Fitting a nanobody to a Hoeflea Hpt domain protein

The target is an Hpt domain-containing protein from Hoeflea: MASYTPNASASQELPQAALDRIAELRRLFIERSDANLLQIRKLLELREVSGGSREKDGELIKLAHSLAGASALFGFPAQGEAAFNAETLLRSPGYSEAEFARVFRDLIGRLSALN

The starting binder is a nanobody: DVQLVESGGGLVQAGGSLRVSCAASGRTASKYNMGWFRQAPGKEREFVAAISRLLELTYYADSVKGRFTISRDSAKNTVYLQMNSLKPEDTAVYYCAANFRTLDILNWKSHQVKYWGQGTQVTVSS

Structure prediction before any mutation:
């Protein structure tokens, strides 16, 4: 039998306890994302009022890295991609003000949409 | 060299909604943090809302959070204030404000504003 029937296998092999745990982890991620969004907004505000100082970019990189990993793990691919793009931009040797704005507006928007 | 022209004010019943607009002119208007202040009769001009220049981060006075939304249309060089669930205490002249200086947006003060519009009257009847 060469047929591939992932739907039947997936529905039969995911016990309710595992589904419940996944749902719990997603709720916890959403709750934590509010705190992360507030911290990201604070760091971006400081950056903007300082004329683009990169002094605090290490903190932004850590937050973006953590969000990218957690988002992928808990099934939030849009948030994870936005966080990965933000981390990648911050680690790049050069980027324009327009690129920075686009990437971080996207990240803020996607995190805000979770709540 | 920046001119700010408000529009959209008027009379509205309590619980209603109104959107005021601020059209900015001049090639430097996009270089500024933008915001709204309001002044009720006999009171000092008070901060209402602001939107940052680059990232469009938004900030609101506690008295309007959840009811008012500031936004920007960069193509039209226009800033909007959508006011929902209006109350009689929202009655005031609403002023568009622009400020090129790097400031703590959470502590915007009227004396730090570089450019003002002429204002638009919003009256909320009970």
């Amino acid at each position: 039998m060469a047929s591939y029937t992932p739907n039947a296998s997936a529905s039969q092999e995911l016990p309710q306890a595992a589904l419940d745990r996944i749902a719990e982890l997603r709720r916890l991620f959403i709750e934590r994302s509010d705190a992360n969004l507030l911290q990201i907004r604070k760091l971006l505000e400081l950056r903007e009022v300082s004329g683009g100082s990169r002094e605090k970019d290490g903190e932004l990189i850590k937050l973006a890295h953590s969000l990218a990993g957690a988002s992928a793990l808990f099934g939030f691919p849009a948030q994870g991609e936005a966080a990965f793009n933000a981390e990648t931009l911050l680690r790049s040797p050069g980027y324009s003000e327009a690129e920075f704005a686009r990437v971080f507006r996207d990240l803020i928007g996607r995190l805000s949409a979770l709540n | 060299d920046v001119q700010l022209v408000e529009s959209g004010g008027g009379l509205v019943q309590a619980g209603g909604s109104l959107r005021v607009s601020c059209a900015a002119s001049g090639r430097t208007a996009s270089k500024y943090n933008m915001g709204w202040f309001r002044q009720a009769p006999g009171k000092e001009r008070e901060f209402v809302a602001a939107i940052s220049r680059l990232l469009e981060l938004t900030y609101y006075a506690d008295s309007v959070k959840g009811r008012f939304t500031i936004s920007r249309d960069s193509a039209k060089n226009t800033v909007y204030l959508q006011m929902n669930s209006l109350k009689p205490e929202d009655t005031a002249v609403y002023y568009c404000a622009a400020n090129f200086r790097t400031l703590d947006i959470l502590n915007w003060k009227s004396h730090q504003v570089k450019y003002w519009g002429q204002g638009t009257q919003v009256t909320v009847s009970s």

The site is mostly helical. It mixes the target's nonpolar Leu44, Val49, Phe100 and Ala101 with acidic Glu45, Glu48 and Glu97 and basic Arg41, Arg47 and Arg105, while Gly51 and Gly52 sit in a loop. Numbering runs sequentially along each chain, with no antibody scheme.

Nothing here has been assayed: all structures and effects on binding are a model's predictions. Each trial applies one or more swaps to the baseline, the best design so far.

1. T58R puts a long, positive side chain in the binder's CDR2 loop. The starting design has no reliable pose, so Thr58 has no known partners. Is binding impaired? Yes, it is predicted to be. The variant cannot be placed confidently either, leaving the cause unclear.

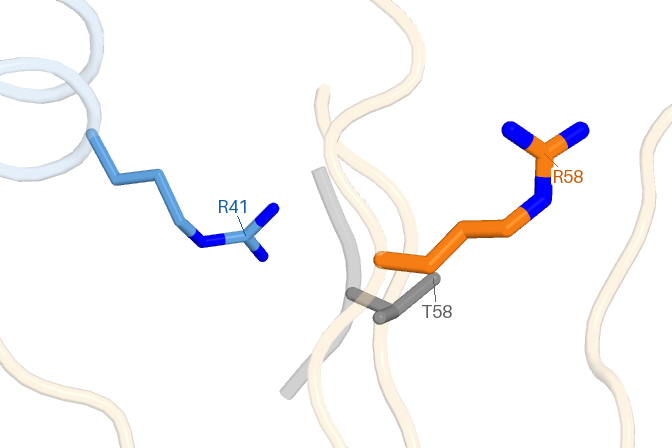
T58R beside target Arg41, with the old side chain gray, the new one orange and the target blue. Here and below, any dashes link polar atoms that lie close in one sampled model; only those that persist from model to model count as bonds in the text.

2. S52H replaces a small CDR2 serine, its contacts also unknown, with a ring. This would impair recognition of the target: true? True, according to the prediction. No dependable pose emerges to explain why.

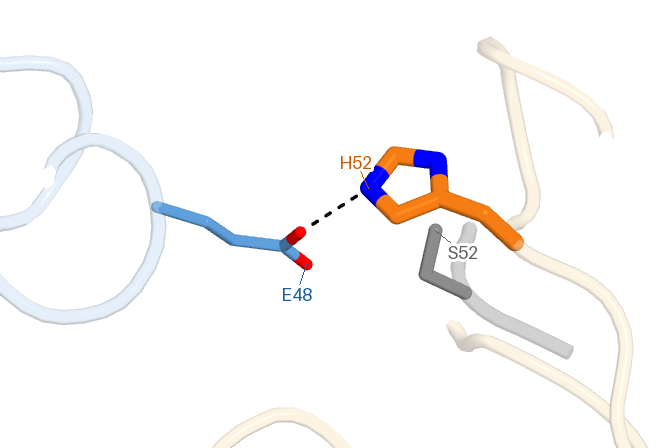
S52H with target Glu48.

3. E56Q and L57S in CDR2, with L106G in CDR3, remove a charge and two nonpolar side chains, none with known contacts. Does the binder become less sticky? Yes, in the model. Its placement stays uncertain, and the starting design remains the baseline.

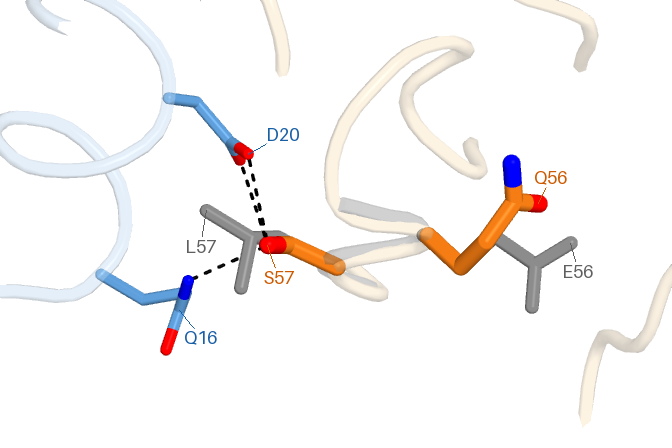
L57S and E56Q with target Gln16 and Asp20, the old binder overlaid on the new pose.

4. E56W trades that same CDR2 glutamate for a large aromatic. Does it improve binding? Yes, predicted binding improves, and this becomes the baseline. A credible pose appears, with Trp56 lying against target Arg105. The broad ring probably suits arginine's flat charged group and helps seat the loop.

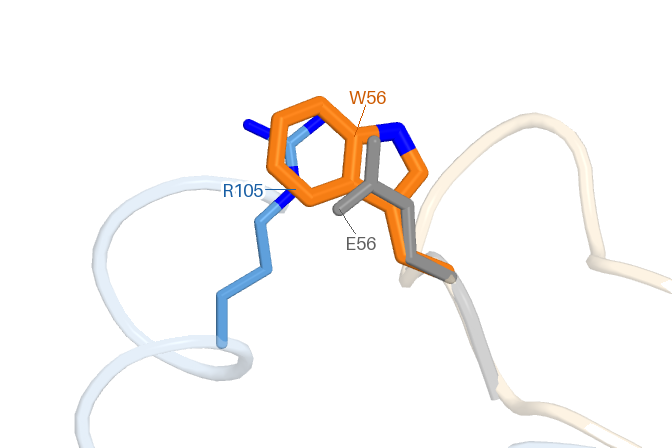
E56W with target Arg105.

5. L54K changes a CDR2 leucine that rests against target Glu48, Glu97 and Ala101 and makes backbone hydrogen bonds to Glu48 and Arg105. What does it do to affinity? It sharply reduces predicted affinity, and the pose becomes unreliable. Despite the acids nearby, this version of the loop seems to need leucine's fit more than a positive charge.

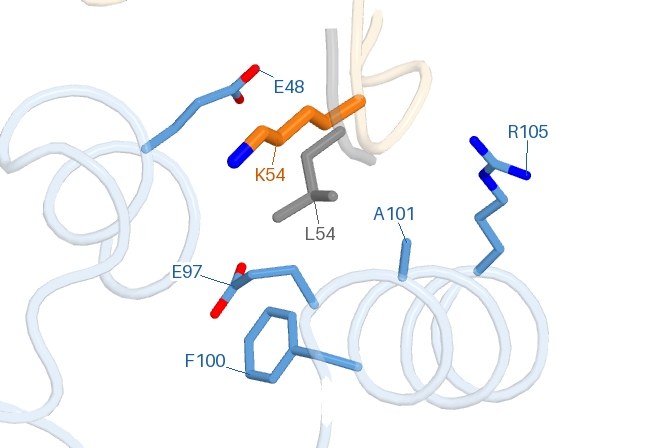
L54K with target Glu48, Glu97, Ala101 and Arg105.

6. R53I, L55K and Y59L all fall in CDR2. Arg53 forms a salt bridge with target Glu97, Leu55 nestles against target Leu44, Phe100 and Ala101, and Tyr59 hydrogen-bonds to target Glu45. Gain or loss for binding? A large predicted loss, with no trustworthy pose. Putting lysine on a nonpolar patch is a plausible cost, though no swap is isolated.

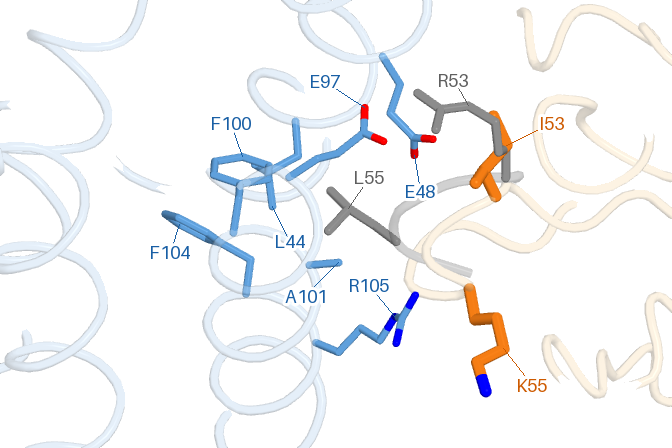
L55K and R53I overlaid on the earlier pose, with target Leu44, Glu97, Phe100 and Ala101.

7. S52R, T58N and L103I replace a serine that hydrogen-bonds to target Glu48, a threonine grazing target Arg41 and a CDR3 leucine brushing target Val49. Is binding impaired? Yes, severely, the model predicts. The binder no longer settles convincingly, perhaps because arginine is too bulky for serine's place.

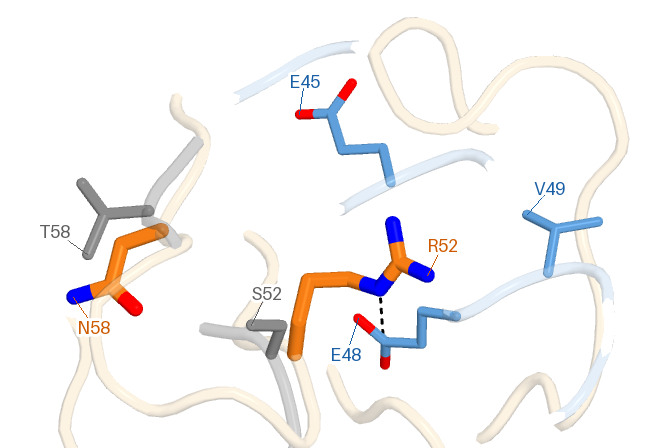
S52R and T58N with target Glu45, Glu48 and Val49.

8. L54I, L55I and Y59F reshape the two leucines beside target Ala101 and remove the hydroxyl from the tyrosine bonded to target Glu45. Is it true that recognition would suffer? True: computed recognition falls steeply, and the pose is uncertain. Earlier branching, the missing hydroxyl or both could be responsible.

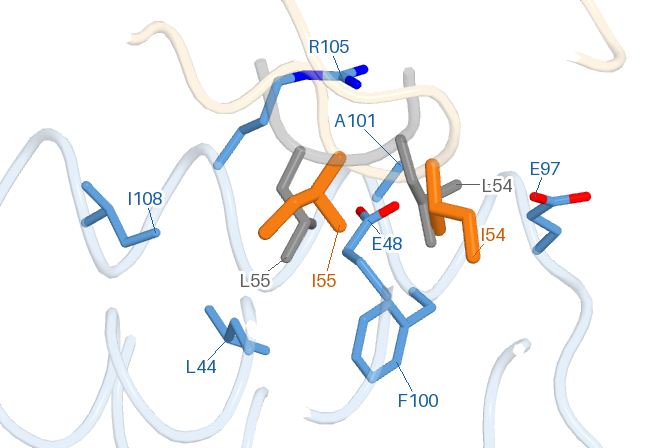
L55I and L54I with target Leu44, Glu48, Phe100 and Ala101.

9. L54R puts arginine where leucine meets target Glu48, Glu97 and Ala101. Is the binder less sticky? Yes, it is predicted to be far less so, and it lacks a clear pose. As with lysine, a long charged chain seems a poor substitute in the loop as it stands.

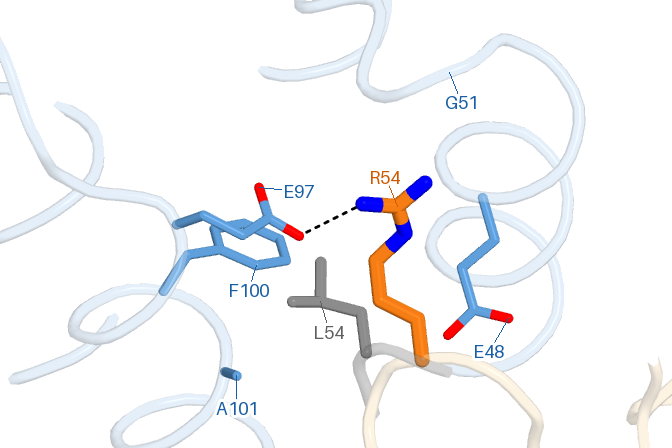
L54R with target Glu48, Gly51, Glu97 and Ala101.

10. L54V, T58H and Y59F alter residues that touch target Glu48, Arg41 (only lightly) and Glu45, respectively. Do they improve binding? No, predicted binding is much worse, with no firm placement. Shortening the leucine and removing the tyrosine's hydroxyl may both cost contacts.

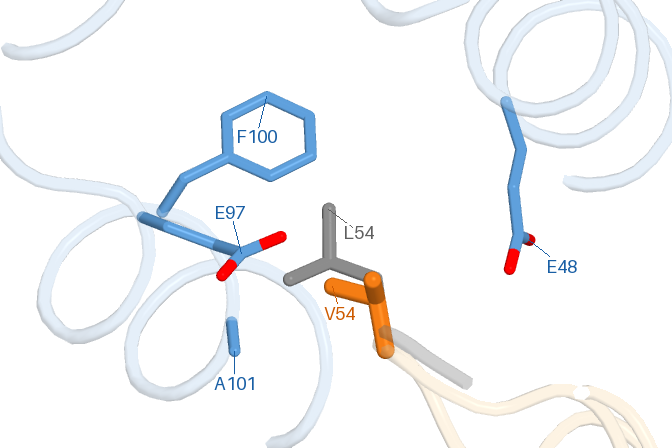
L54V with target Glu48, Glu97, Phe100 and Ala101.

11. S52R, L54V and W56Q change two partners of target Glu48 and the ring against target Arg105. What happens to affinity? It drops heavily in the model, and no reliable pose remains. Losing the aromatic may undo the earlier gain, but both other swaps also appear in losing combinations.

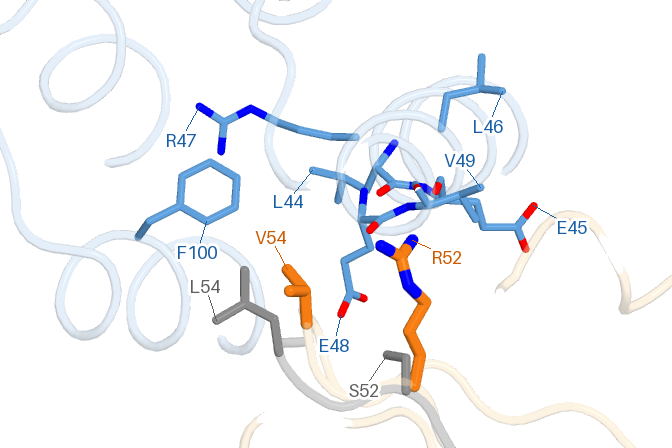
L54V and S52R overlaid on the earlier pose, with target Glu45, Glu48 and Val49.

12. L54I, L55Y and W56Y rework the stretch covering target Glu48, the nonpolar patch and Arg105. Would that be a gain or a loss? A large predicted gain, and all three swaps enter the baseline. Tyr55 still covers target Leu44, Phe100 and Ala101, now also pressing against Glu48 and Arg47 and hydrogen-bonding to the latter. Ile54 keeps its backbone bonds, Tyr56 stays on target Arg105, and binder Leu57 reaches target Leu44, although Arg53 loses its salt bridge. Tyr55 plausibly helps by pairing a nonpolar ring with a polar tip, but the credit belongs to the set.

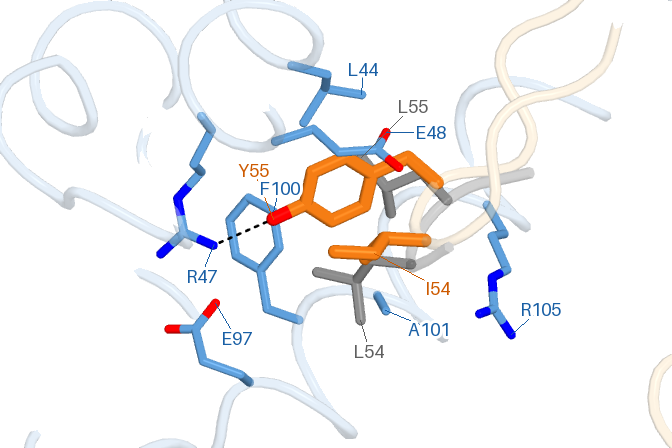
L55Y and L54I with target Leu44, Arg47, Glu48, Phe100 and Ala101.

13. R53G, Y56W and T58L replace the ring on target Arg105 and two residues, Arg53 and Thr58, whose backbones bond to target Glu48 and Arg41. Is binding impaired? Yes, the prediction is weaker. All three contacts survive, so they do not explain the decline.

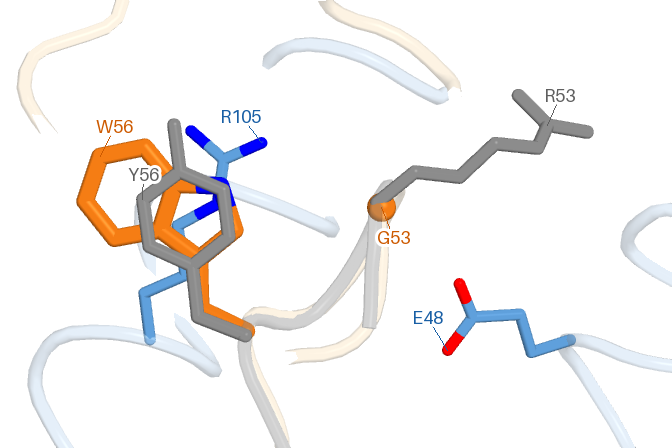
R53G and Y56W with target Glu48 and Arg105.

14. Y55H puts a smaller, more polar ring where tyrosine spans the target's nonpolar patch and Arg47. Recognition would be impaired: true? True, and greatly so in the prediction, which no longer yields a convincing pose. Histidine probably cannot match tyrosine's coverage and reach.

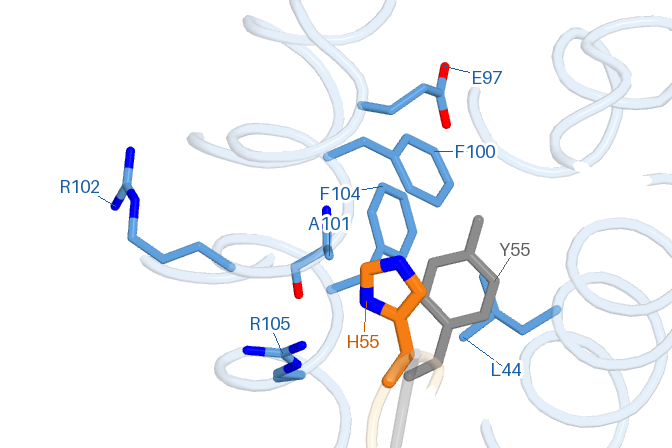
Y55H overlaid on the earlier pose, with target Leu44, Phe100 and Ala101.

15. R53P, I54R and Y56W change two residues with backbone bonds to target Glu48, plus the tyrosine on target Arg105. Does the binder become less sticky? No, it is predicted to be stickier, and this becomes the baseline. Binder Pro53 and Ser52 now lean on target Glu48, while Trp56 covers target Arg105. Arg54 keeps the backbone bonds and adds a hydrogen bond to the backbone of target Gly51. Arginine fares badly here in trial 9, so its new neighbors may be what accommodates it, perhaps with proline stiffening the loop.

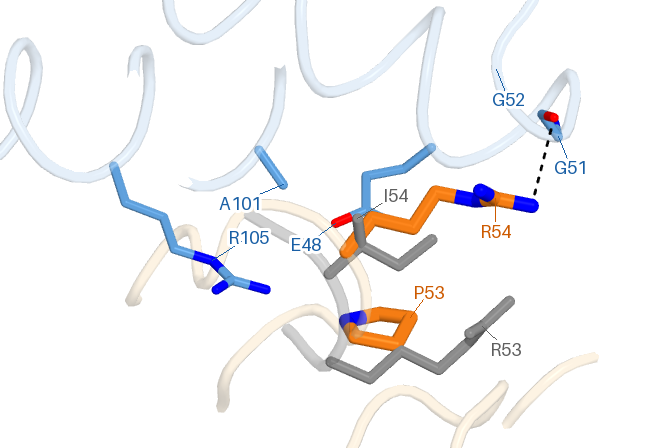
I54R and R53P with target Glu48, Gly51 and Arg105.

16. S52D, R54K and Y59H replace side chains that hydrogen-bond to target Glu48, Gly51 and Glu45, respectively. Does binding improve? No, modelled binding is far worse. The pose shifts, and Asp52 and His59 find no steady partners. Lys54 forms salt bridges with target Glu48 and Glu97 but approaches positive Arg47, while Tyr55 leaves target Arg47 and picks up Phe104 and Ile108. Repulsion between Asp52 and target Glu48 may contribute to the move.

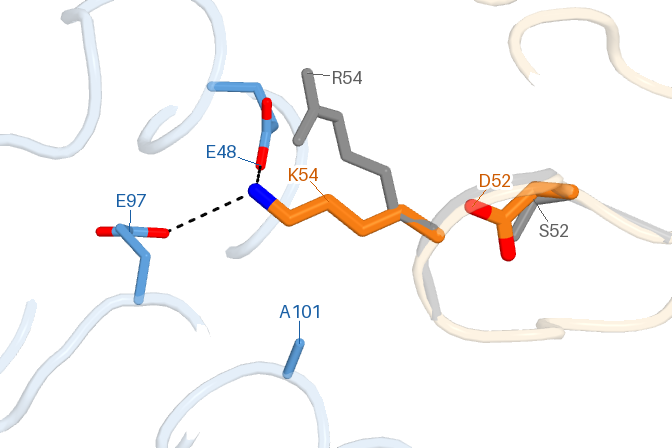
R54K and S52D with target Glu48, Glu97 and Ala101, the old binder overlaid on the new pose.

17. D104Y changes a CDR3 aspartate with no lasting target contact. What does it do to affinity? It leaves predicted affinity about the same, so the baseline stays. Tyr104 finds no regular partner either, which probably explains the indifference.

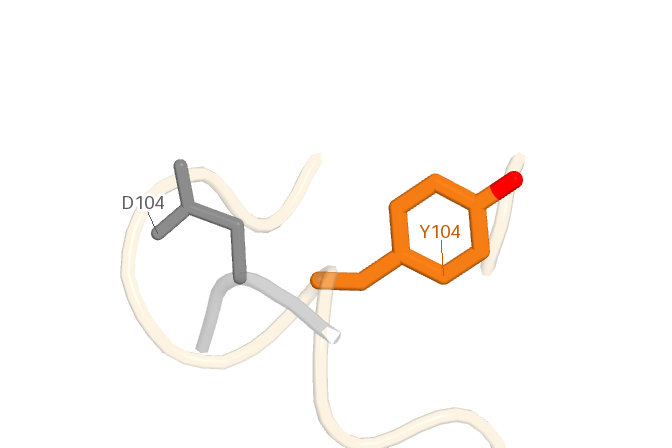
D104Y, the old binder overlaid on the new pose, with no target residue near enough to draw.

18. R54G, Y55F and T58K remove the side chain reaching target Gly51, the hydroxyl near target Arg47 and the threonine whose backbone bonds to target Arg41. Gain or loss? A heavy loss in predicted binding, leaving the pose in doubt. Missing hydrogen bonds and a floppier loop are possible causes that this combination cannot separate.

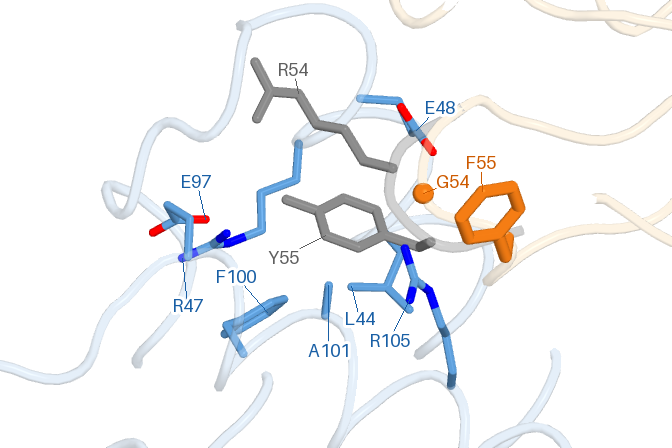
Y55F and R54G overlaid on the earlier pose, with target Leu44, Arg47, Glu48 and Phe100.

The best design overall comes from trial 15: DVQLVESGGGLVQAGGSLRVSCAASGRTASKYNMGWFRQAPGKEREFVAAISPRYWLTYYADSVKGRFTISRDSAKNTVYLQMNSLKPEDTAVYYCAANFRTLDILNWKSHQVKYWGQGTQVTVSS

It differs from the start by R53P, L54R, L55Y and E56W. It is predicted to bind far better, with moderate confidence in the modelled interface.

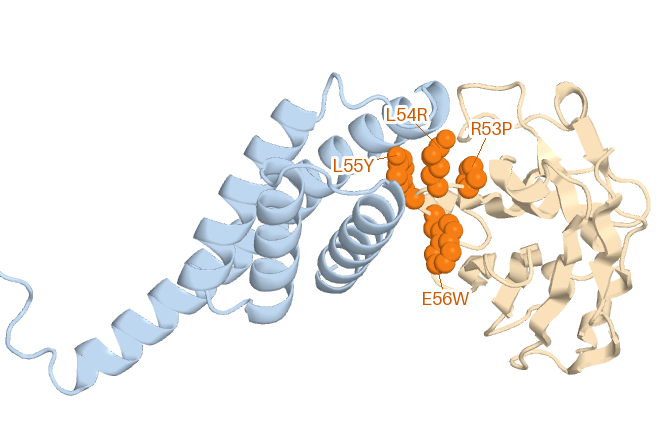
The final complex, with the target pale blue, the binder pale orange and side chains that differ from the start as orange spheres.

The predictions favor an interface carried by CDR2, with CDR3 adding Leu103 against target Val49. At binder position 55, they favor tyrosine, which covers target Leu44, Phe100 and Ala101 while bonding to Arg47. At 56 they favor an aromatic, tryptophan or tyrosine, against target Arg105. Target Glu48 is held by the binder's small Ser52, Pro53 and the backbone at 54 and 55. Farther along, binder Leu57 supplies nonpolar packing, the Thr58 backbone bonds to target Arg41, and Tyr59 bonds to target Glu45.

The predictions discourage bulky or acidic residues at binder position 52, histidine or lysine at 55, and replacing Tyr59, though much of that evidence comes from combined swaps. They also caution against choosing a residue by nearby charge alone: arginine at 54 loses as a single swap in the earlier loop, yet belongs to the favored design alongside Pro53 and Tyr55.